Side-chain swaps in a minibinder against 5-carboxymethyl-2-hydroxymuconate isomerase

The starting design is a 71-residue minibinder that lays two helices across helices and loops of its target, 5-carboxymethyl-2-hydroxymuconate isomerase. Every structure and effect described here is computed, and none is confirmed by experiment.

Target sequence: MPNLTIFIQAEKMPPEANLAELTERCTRLCTDVLQAALDNVHVIYVAARQGRGHPAYAEIKFRLEPLRTPSVMDAFMARLDEAIKRHTGLTARIRCFGYPAPAIYARN

Starting binder sequence: MKKKAIEEKLERFIKEMGGIINDFYKYLYKKLERAVKNGDEETFIKEVSSGTESFFKQLRGLYLAFLEELD

Co-folded model of the target and the binder:
Amino acid sequence: MPNLTIFIQAEKMPPEANLAELTERCTRLCTDVLQAALDNVHVIYVAARQGRGHPAYAEIKFRLEPLRTPSVMDAFMARLDEAIKRHTGLTARIRCFGYPAPAIYARN
Amino acid sequence: MKKKAIEEKLERFIKEMGGIINDFYKYLYKKLERAVKNGDEETFIKEVSSGTESFFKQLRGLYLAFLEELD
Repeated sequence: MPNLTIFIQAEKMPPEANLAELTERCTRLCTDVLQAALDNVHVIYVAARQGRGHPAYAEIKFRLEPLRTPSVMDAFMARLDEAIKRHTGLTARIRCFGYPAPAIYARN
Repeated sequence: MKKKAIEEKLERFIKEMGGIINDFYKYLYKKLERAVKNGDEETFIKEVSSGTESFFKQLRGLYLAFLEELD
């Protein structure tokens, strides 16, 4: 963690160059704002069939830390929203789900 | 970049810094309260040191994000 999954309506999927730039920006937001180790940052894009709502949905799953406070998460979400708009032209629904370390079971 | 857009980014950056500072104050106070209750000065010193280091990294990280927005 952090694991960032961005679901994008298939018909509105941006070009690979835009996704590469968005990945670079998202990675820097994770390392700079969340203080995540680079090797733990994963960004995945999923082409989706939208049923209702915003054309994109961004979900981040992250480990709760004492200093990953609501203020930090608000700063992160604001910049993620801007990055998604800048590189895709879309507004995404954004949700962040924090987990205490004992609740995370991991391999690899 | 237009002056108005720069002012908006600066105002957000300042507000975010304030939130991080306030959260760090709460973190320190919570650790002090626990240390007094448990009589554990050694743990308190370690937690303050670790927390202060994280706090500086958070400020730096937010500053770097702010600088990128000005490009």

Binder helix 1 runs from the target's Arg79 and Glu82 to its loop around Leu67. Helix 2 also meets Leu67 and Arg79, along with target Gln35, Arg25 and Arg28. Each candidate is made from and compared with the reference, the best design so far.

The first candidate changes binder Lys57 to Tyr in helix 2. The lysine rests against target Gln35, with a backbone hydrogen bond. Here the swap sharply lowers predicted binding. No reliable pose emerges, so a poor fit of the ring beside Gln35 is only a guess.

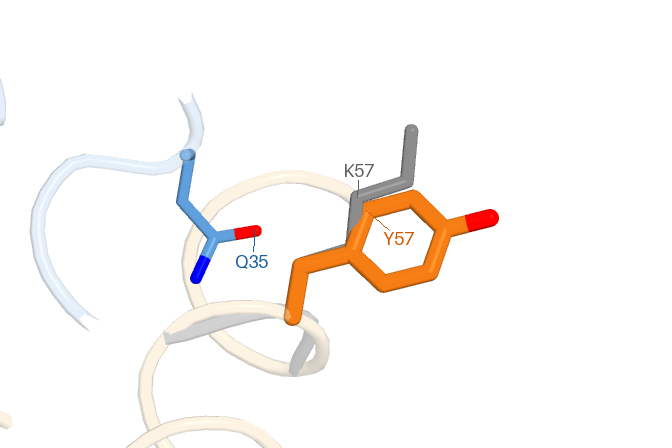
Lys57 to Tyr near target Gln35, overlaid on the reference pose, with the old side chain gray, the new one orange and target residues blue. The close-ups each come from a single predicted structure, whose polar contacts are dashed; the text counts only contacts that most of the models share.

The next candidate combines Arg12 to Trp and Asp23 to Tyr in helix 1. Arg12 forms a salt bridge with target Glu82 near the like-charged Arg79, while Asp23 hydrogen-bonds to target Thr69 and Ser71. Predicted binding after these swaps is greatly reduced. The binder's placement becomes uncertain. Lost polar contacts may be responsible, but neither swap is isolated.

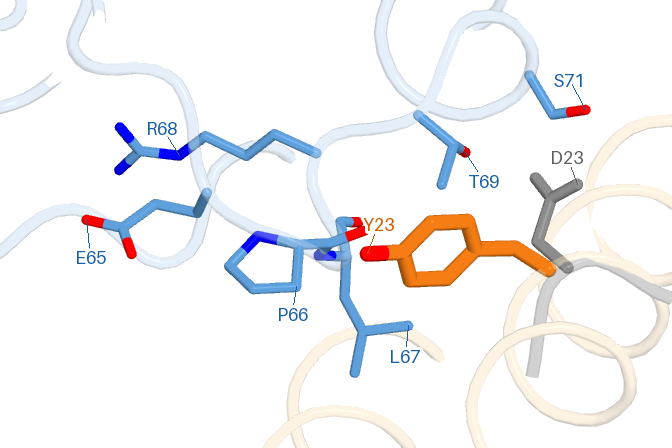
Asp23 to Tyr, overlaid on the reference pose near target Thr69 and Ser71.

Binder Glu16 to Leu comes with Glu68 to Asn. Glu16 touches target Ala75 and pairs with Arg79; Glu68, in helix 2, pairs with target Arg25 and Arg28. This candidate is predicted to underperform the reference. It has no dependable pose, perhaps because acids facing arginines are removed, though their shares cannot be separated.

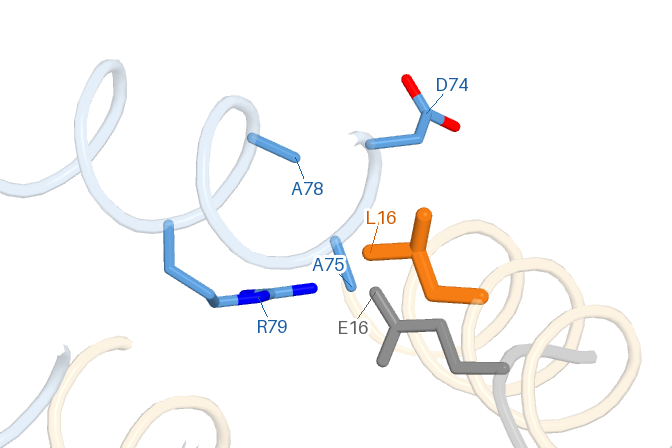
Glu16 to Leu near target Ala75 and Arg79.

Binder Glu16 to Ile alone replaces the same neighbor of target Ala75 and Arg79. Here the swap lowers computed binding. The pose is unresolved, but a plausible cause is that a hydrocarbon offers the arginine no polar partner.

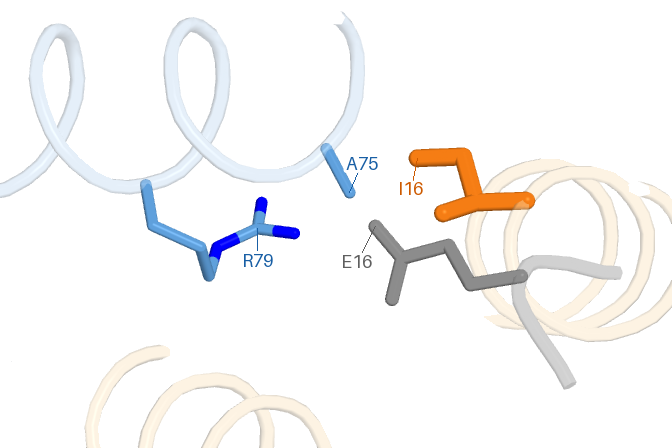
Glu16 to Ile beside target Ala75 and Arg79.

Leu64 to Lys alters a helix 2 residue that only grazes target Asp32. Binding after this swap is predicted to improve, and the candidate becomes the reference. Lys64 lies against Asp32 and forms a salt bridge, so complementary charge probably explains the gain. Binder Glu69 also gains a bridge to target Arg25.

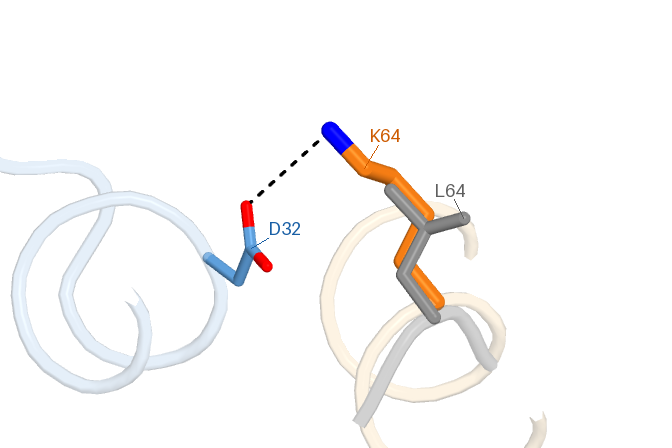
Leu64 to Lys beside target Asp32.

Binder Glu16 to Ser and Asp23 to Pro replace the partners of target Arg79 and of Thr69 and Ser71, respectively. The binder carrying both falls far short of the reference in predicted binding. Its position cannot be assigned reliably. Proline may distort helix 1 and serine may be too short to reach Arg79, but the effects are confounded.

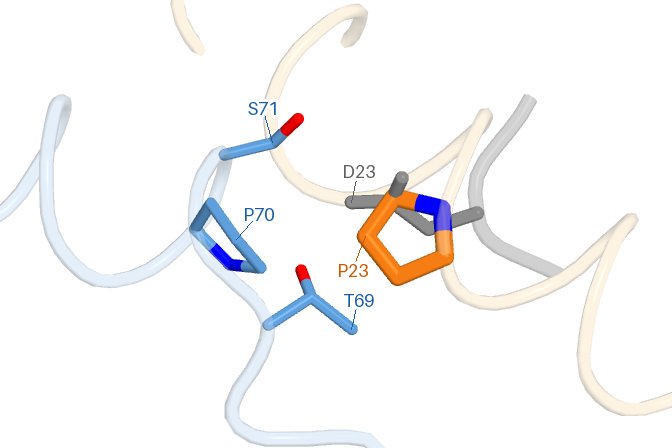
Asp23 to Pro, overlaid on the reference pose near target Thr69, Pro70 and Ser71.

Binder Glu68 to Ala removes an acid that bridges to target Arg25 and Arg28 but now also lies near Asp32. Here the swap keeps modelled binding about steady, and it is not retained. Ala68 merely brushes Arg25. The bridges may contribute little, or relief of repulsion from Asp32 may offset their loss.

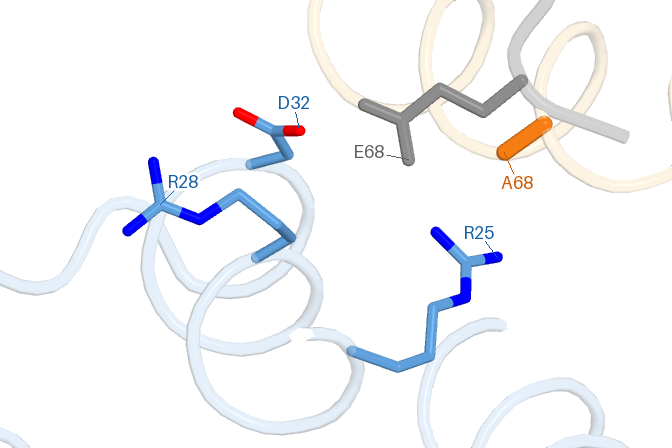
Glu68 to Ala near target Arg25, Arg28 and Asp32.

Binder Arg12 to Asn replaces the residue that pairs with target Glu82 beside Arg79. Computed binding after this swap is reduced. Asn12 scarcely reaches Arg79, so the likely cost is a salt bridge lost with nothing in its place.

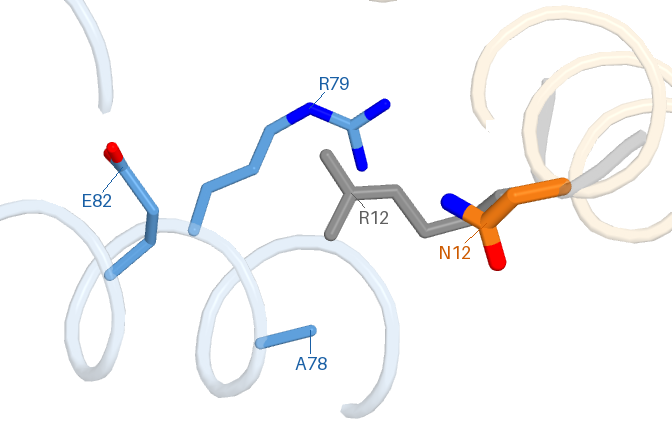
Arg12 to Asn near target Ala78, Arg79 and Glu82.

Arg12 to Val exchanges the same partner of target Glu82 for a small, branched side chain. This candidate is expected to bind less well than the reference. Val12 makes only glancing contact with Arg79. Binder Ala65 gains contacts with target Arg25 and Arg79, which apparently do not make up for the missing charge pair.

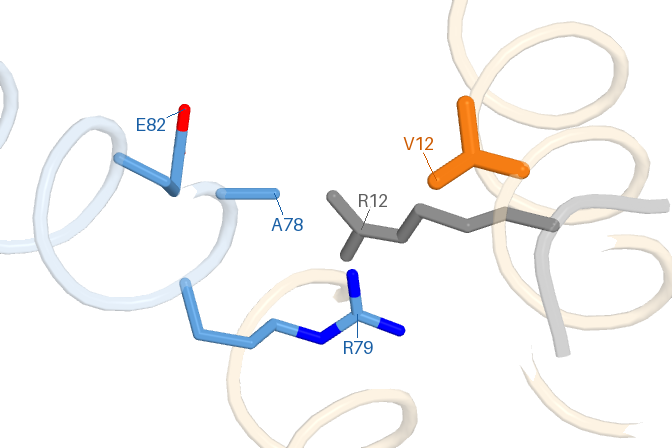
Arg12 to Val near target Ala78, Arg79 and Glu82.

Gly61 to Gln adds a side chain where helix 2 lightly touches target Asp32 and Gln35. Here the swap lowers predicted binding by a wide margin. No trustworthy pose results; the helix may pass too close to the target to accommodate glutamine.

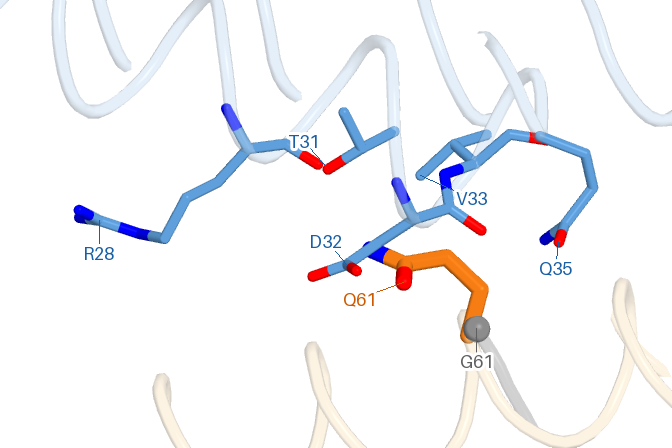
Gly61 to Gln, overlaid on the reference pose near target Asp32, Val33 and Gln35.

Ser54 to Thr adds a methyl group to a helix 2 residue that just reaches target Leu67. Modelled binding after this swap is improved, and Thr54 is carried forward. It packs against Leu67, probably adding useful nonpolar contact. Binder Gly19, Ile20 and Asp23 gain contacts with target Ser71, while binder Arg12 loses its bridge to Glu82.

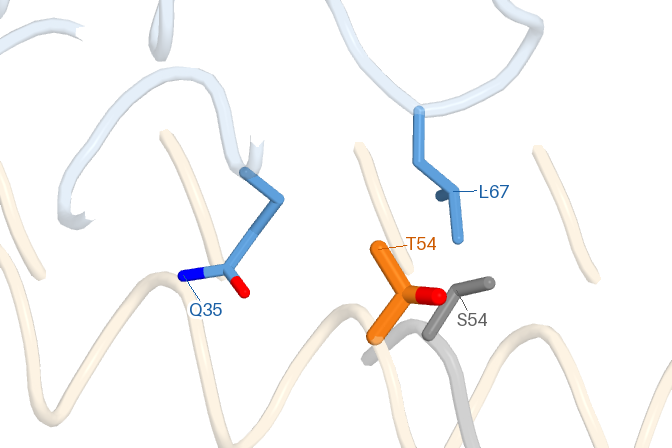
Ser54 to Thr near target Gln35 and Leu67.

Binder Glu68 to Tyr puts a ring in place of the acid paired with target Arg25 and Arg28. The resulting binder trails the reference in predicted binding. Tyr68 lies against both arginines without salt bridges, and binder Ile20 and Tyr27 lose packing contacts. Since alanine is tolerated here, the ring's bulk shifting the binder is a likelier cause than lost charge alone.

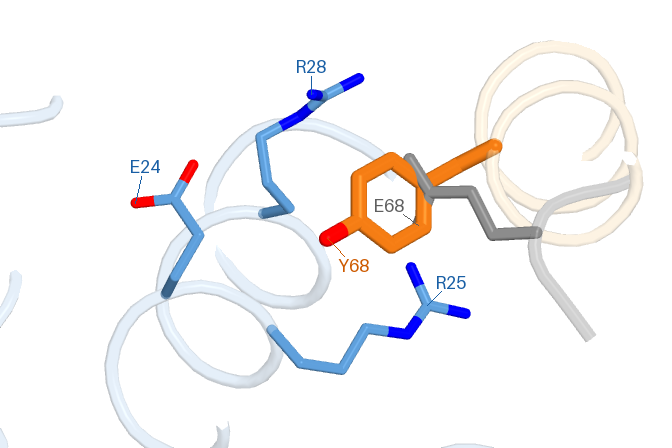
Glu68 to Tyr near target Glu24, Arg25 and Arg28.

Arg12 to Glu and Tyr25 to Ile come together in helix 1. Arg12 now sits unpaired near target Arg79, and Tyr25 has no consistent target contact. Here the swaps raise computed binding, and both are kept. Neither new residue contacts the target steadily, though binder Gln58 gains a hydrogen bond to the backbone of target Val33 and binder Lys57 loses its bond to Gln35. Relief of repulsion from Arg79 is plausible, but neither swap can be credited alone.

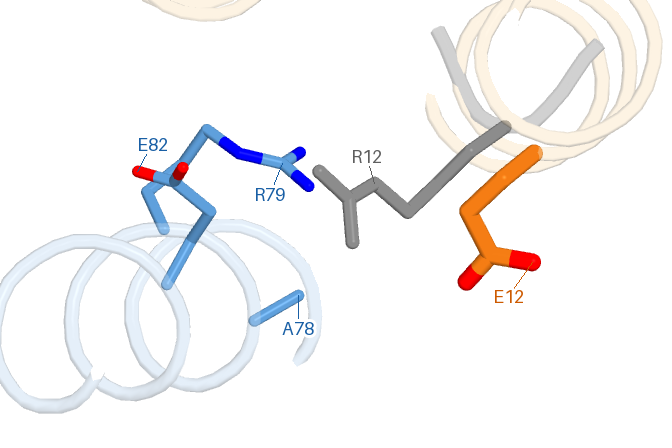
Arg12 to Glu near target Ala78, Arg79 and Glu82.

Phe55 to Val shrinks a helix 2 residue that skims target Leu67. Binding after this swap is predicted to improve, giving a new reference. Val55 touches Leu67 just as lightly, so its own contacts do not explain the gain. A small repositioning may, since binder Glu12 now pairs with target Arg79 and binder Leu62 meets target Val33.

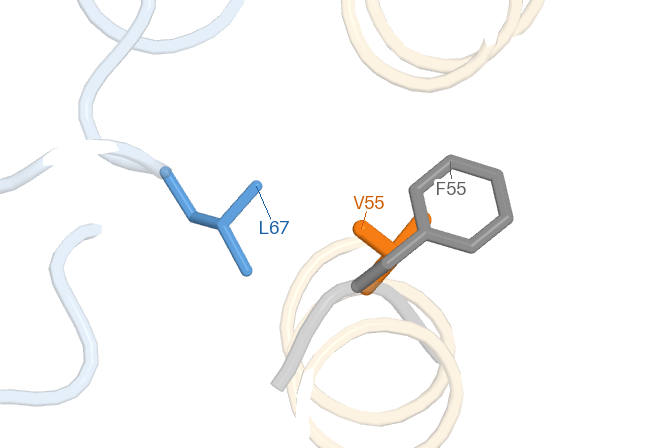
Phe55 to Val beside target Leu67.

Binder Glu16 to Gln accompanies Phe56 to Ile. Glu16 still touches target Ala75 and pairs with Arg79, whereas Phe56, in helix 2, makes no lasting target contact. This candidate roughly matches the reference in predicted binding and is not adopted. Gln16 keeps the Ala75 contact and hydrogen-bonds to Arg79, while Ile56 stays off the interface. A neutral polar partner may therefore suffice at position 16.

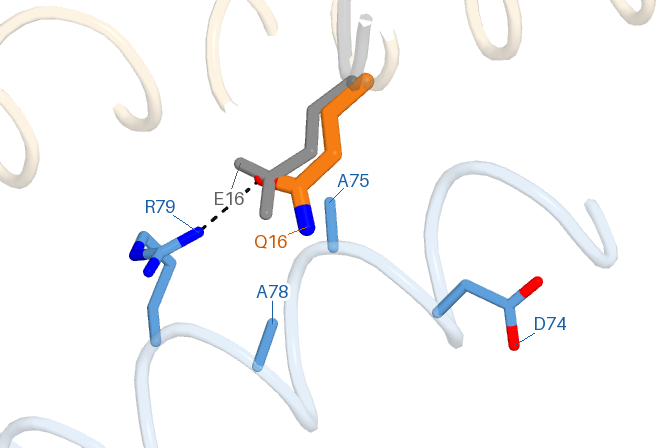
Glu16 to Gln near target Ala75 and Arg79.

Binder Asp23 to Leu replaces a residue that hydrogen-bonds to target Thr69 and Ser71, including the Ser71 backbone. Here the swap greatly lowers predicted binding. The pose is uncertain, probably because leucine, although similar in shape, cannot accept those hydrogen bonds.

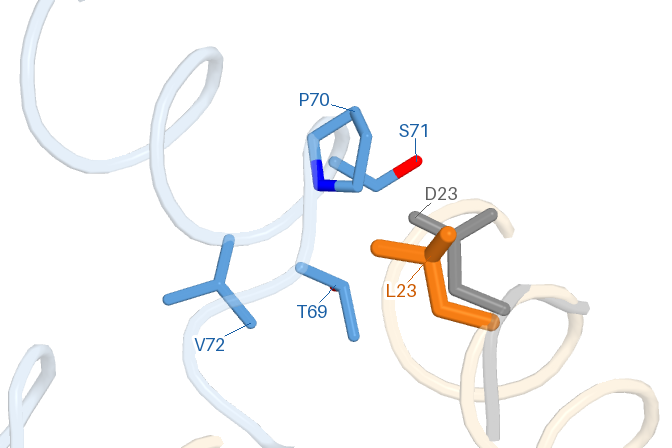
Asp23 to Leu, overlaid on the reference pose near target Thr69 and Ser71.

The best design carries Arg12 to Glu, Tyr25 to Ile, Ser54 to Thr, Phe55 to Val and Leu64 to Lys. It ranks far above the start in predicted binding, and its interface is modelled with confidence.

Final binder sequence: MKKKAIEEKLEEFIKEMGGIINDFIKYLYKKLERAVKNGDEETFIKEVSSGTETVFKQLRGLYKAFLEELD

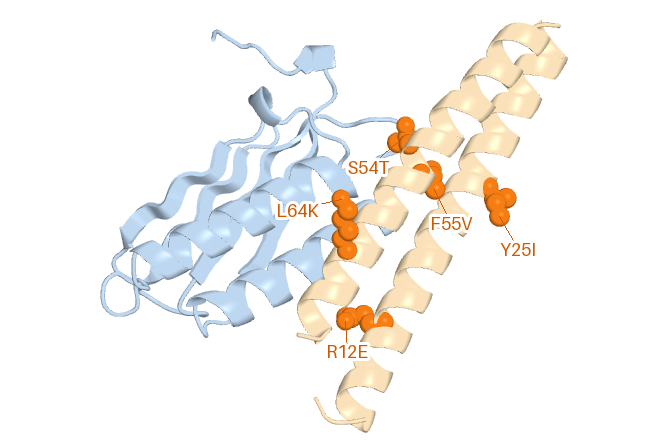
The final complex, with the target pale blue, the binder pale orange and side chains that differ from the start as orange spheres.

Against this target, the predictions favor a binder with aspartate at position 23 to hydrogen-bond to target Thr69 and Ser71, a long polar side chain at 16 facing target Arg79, and a positive charge at 64 opposite target Asp32. Position 12 appears to do best with a charge that finds a partner, as glutamate does with Arg79. Around target Leu67, the predictions favor threonine at 54 and valine over phenylalanine at 55. Binder Ile20, Phe24, Tyr27 and Leu62 supply nonpolar packing, and Gln58 and Glu69 polar contacts, although no swap tests them.

The predictions disfavor hydrophobic replacements at binder positions 16 and 23, small neutral residues at 12, a long side chain in place of Gly61, and tyrosine at 57 or 68. Position 68 tolerates alanine, so not every modelled salt bridge needs to be preserved.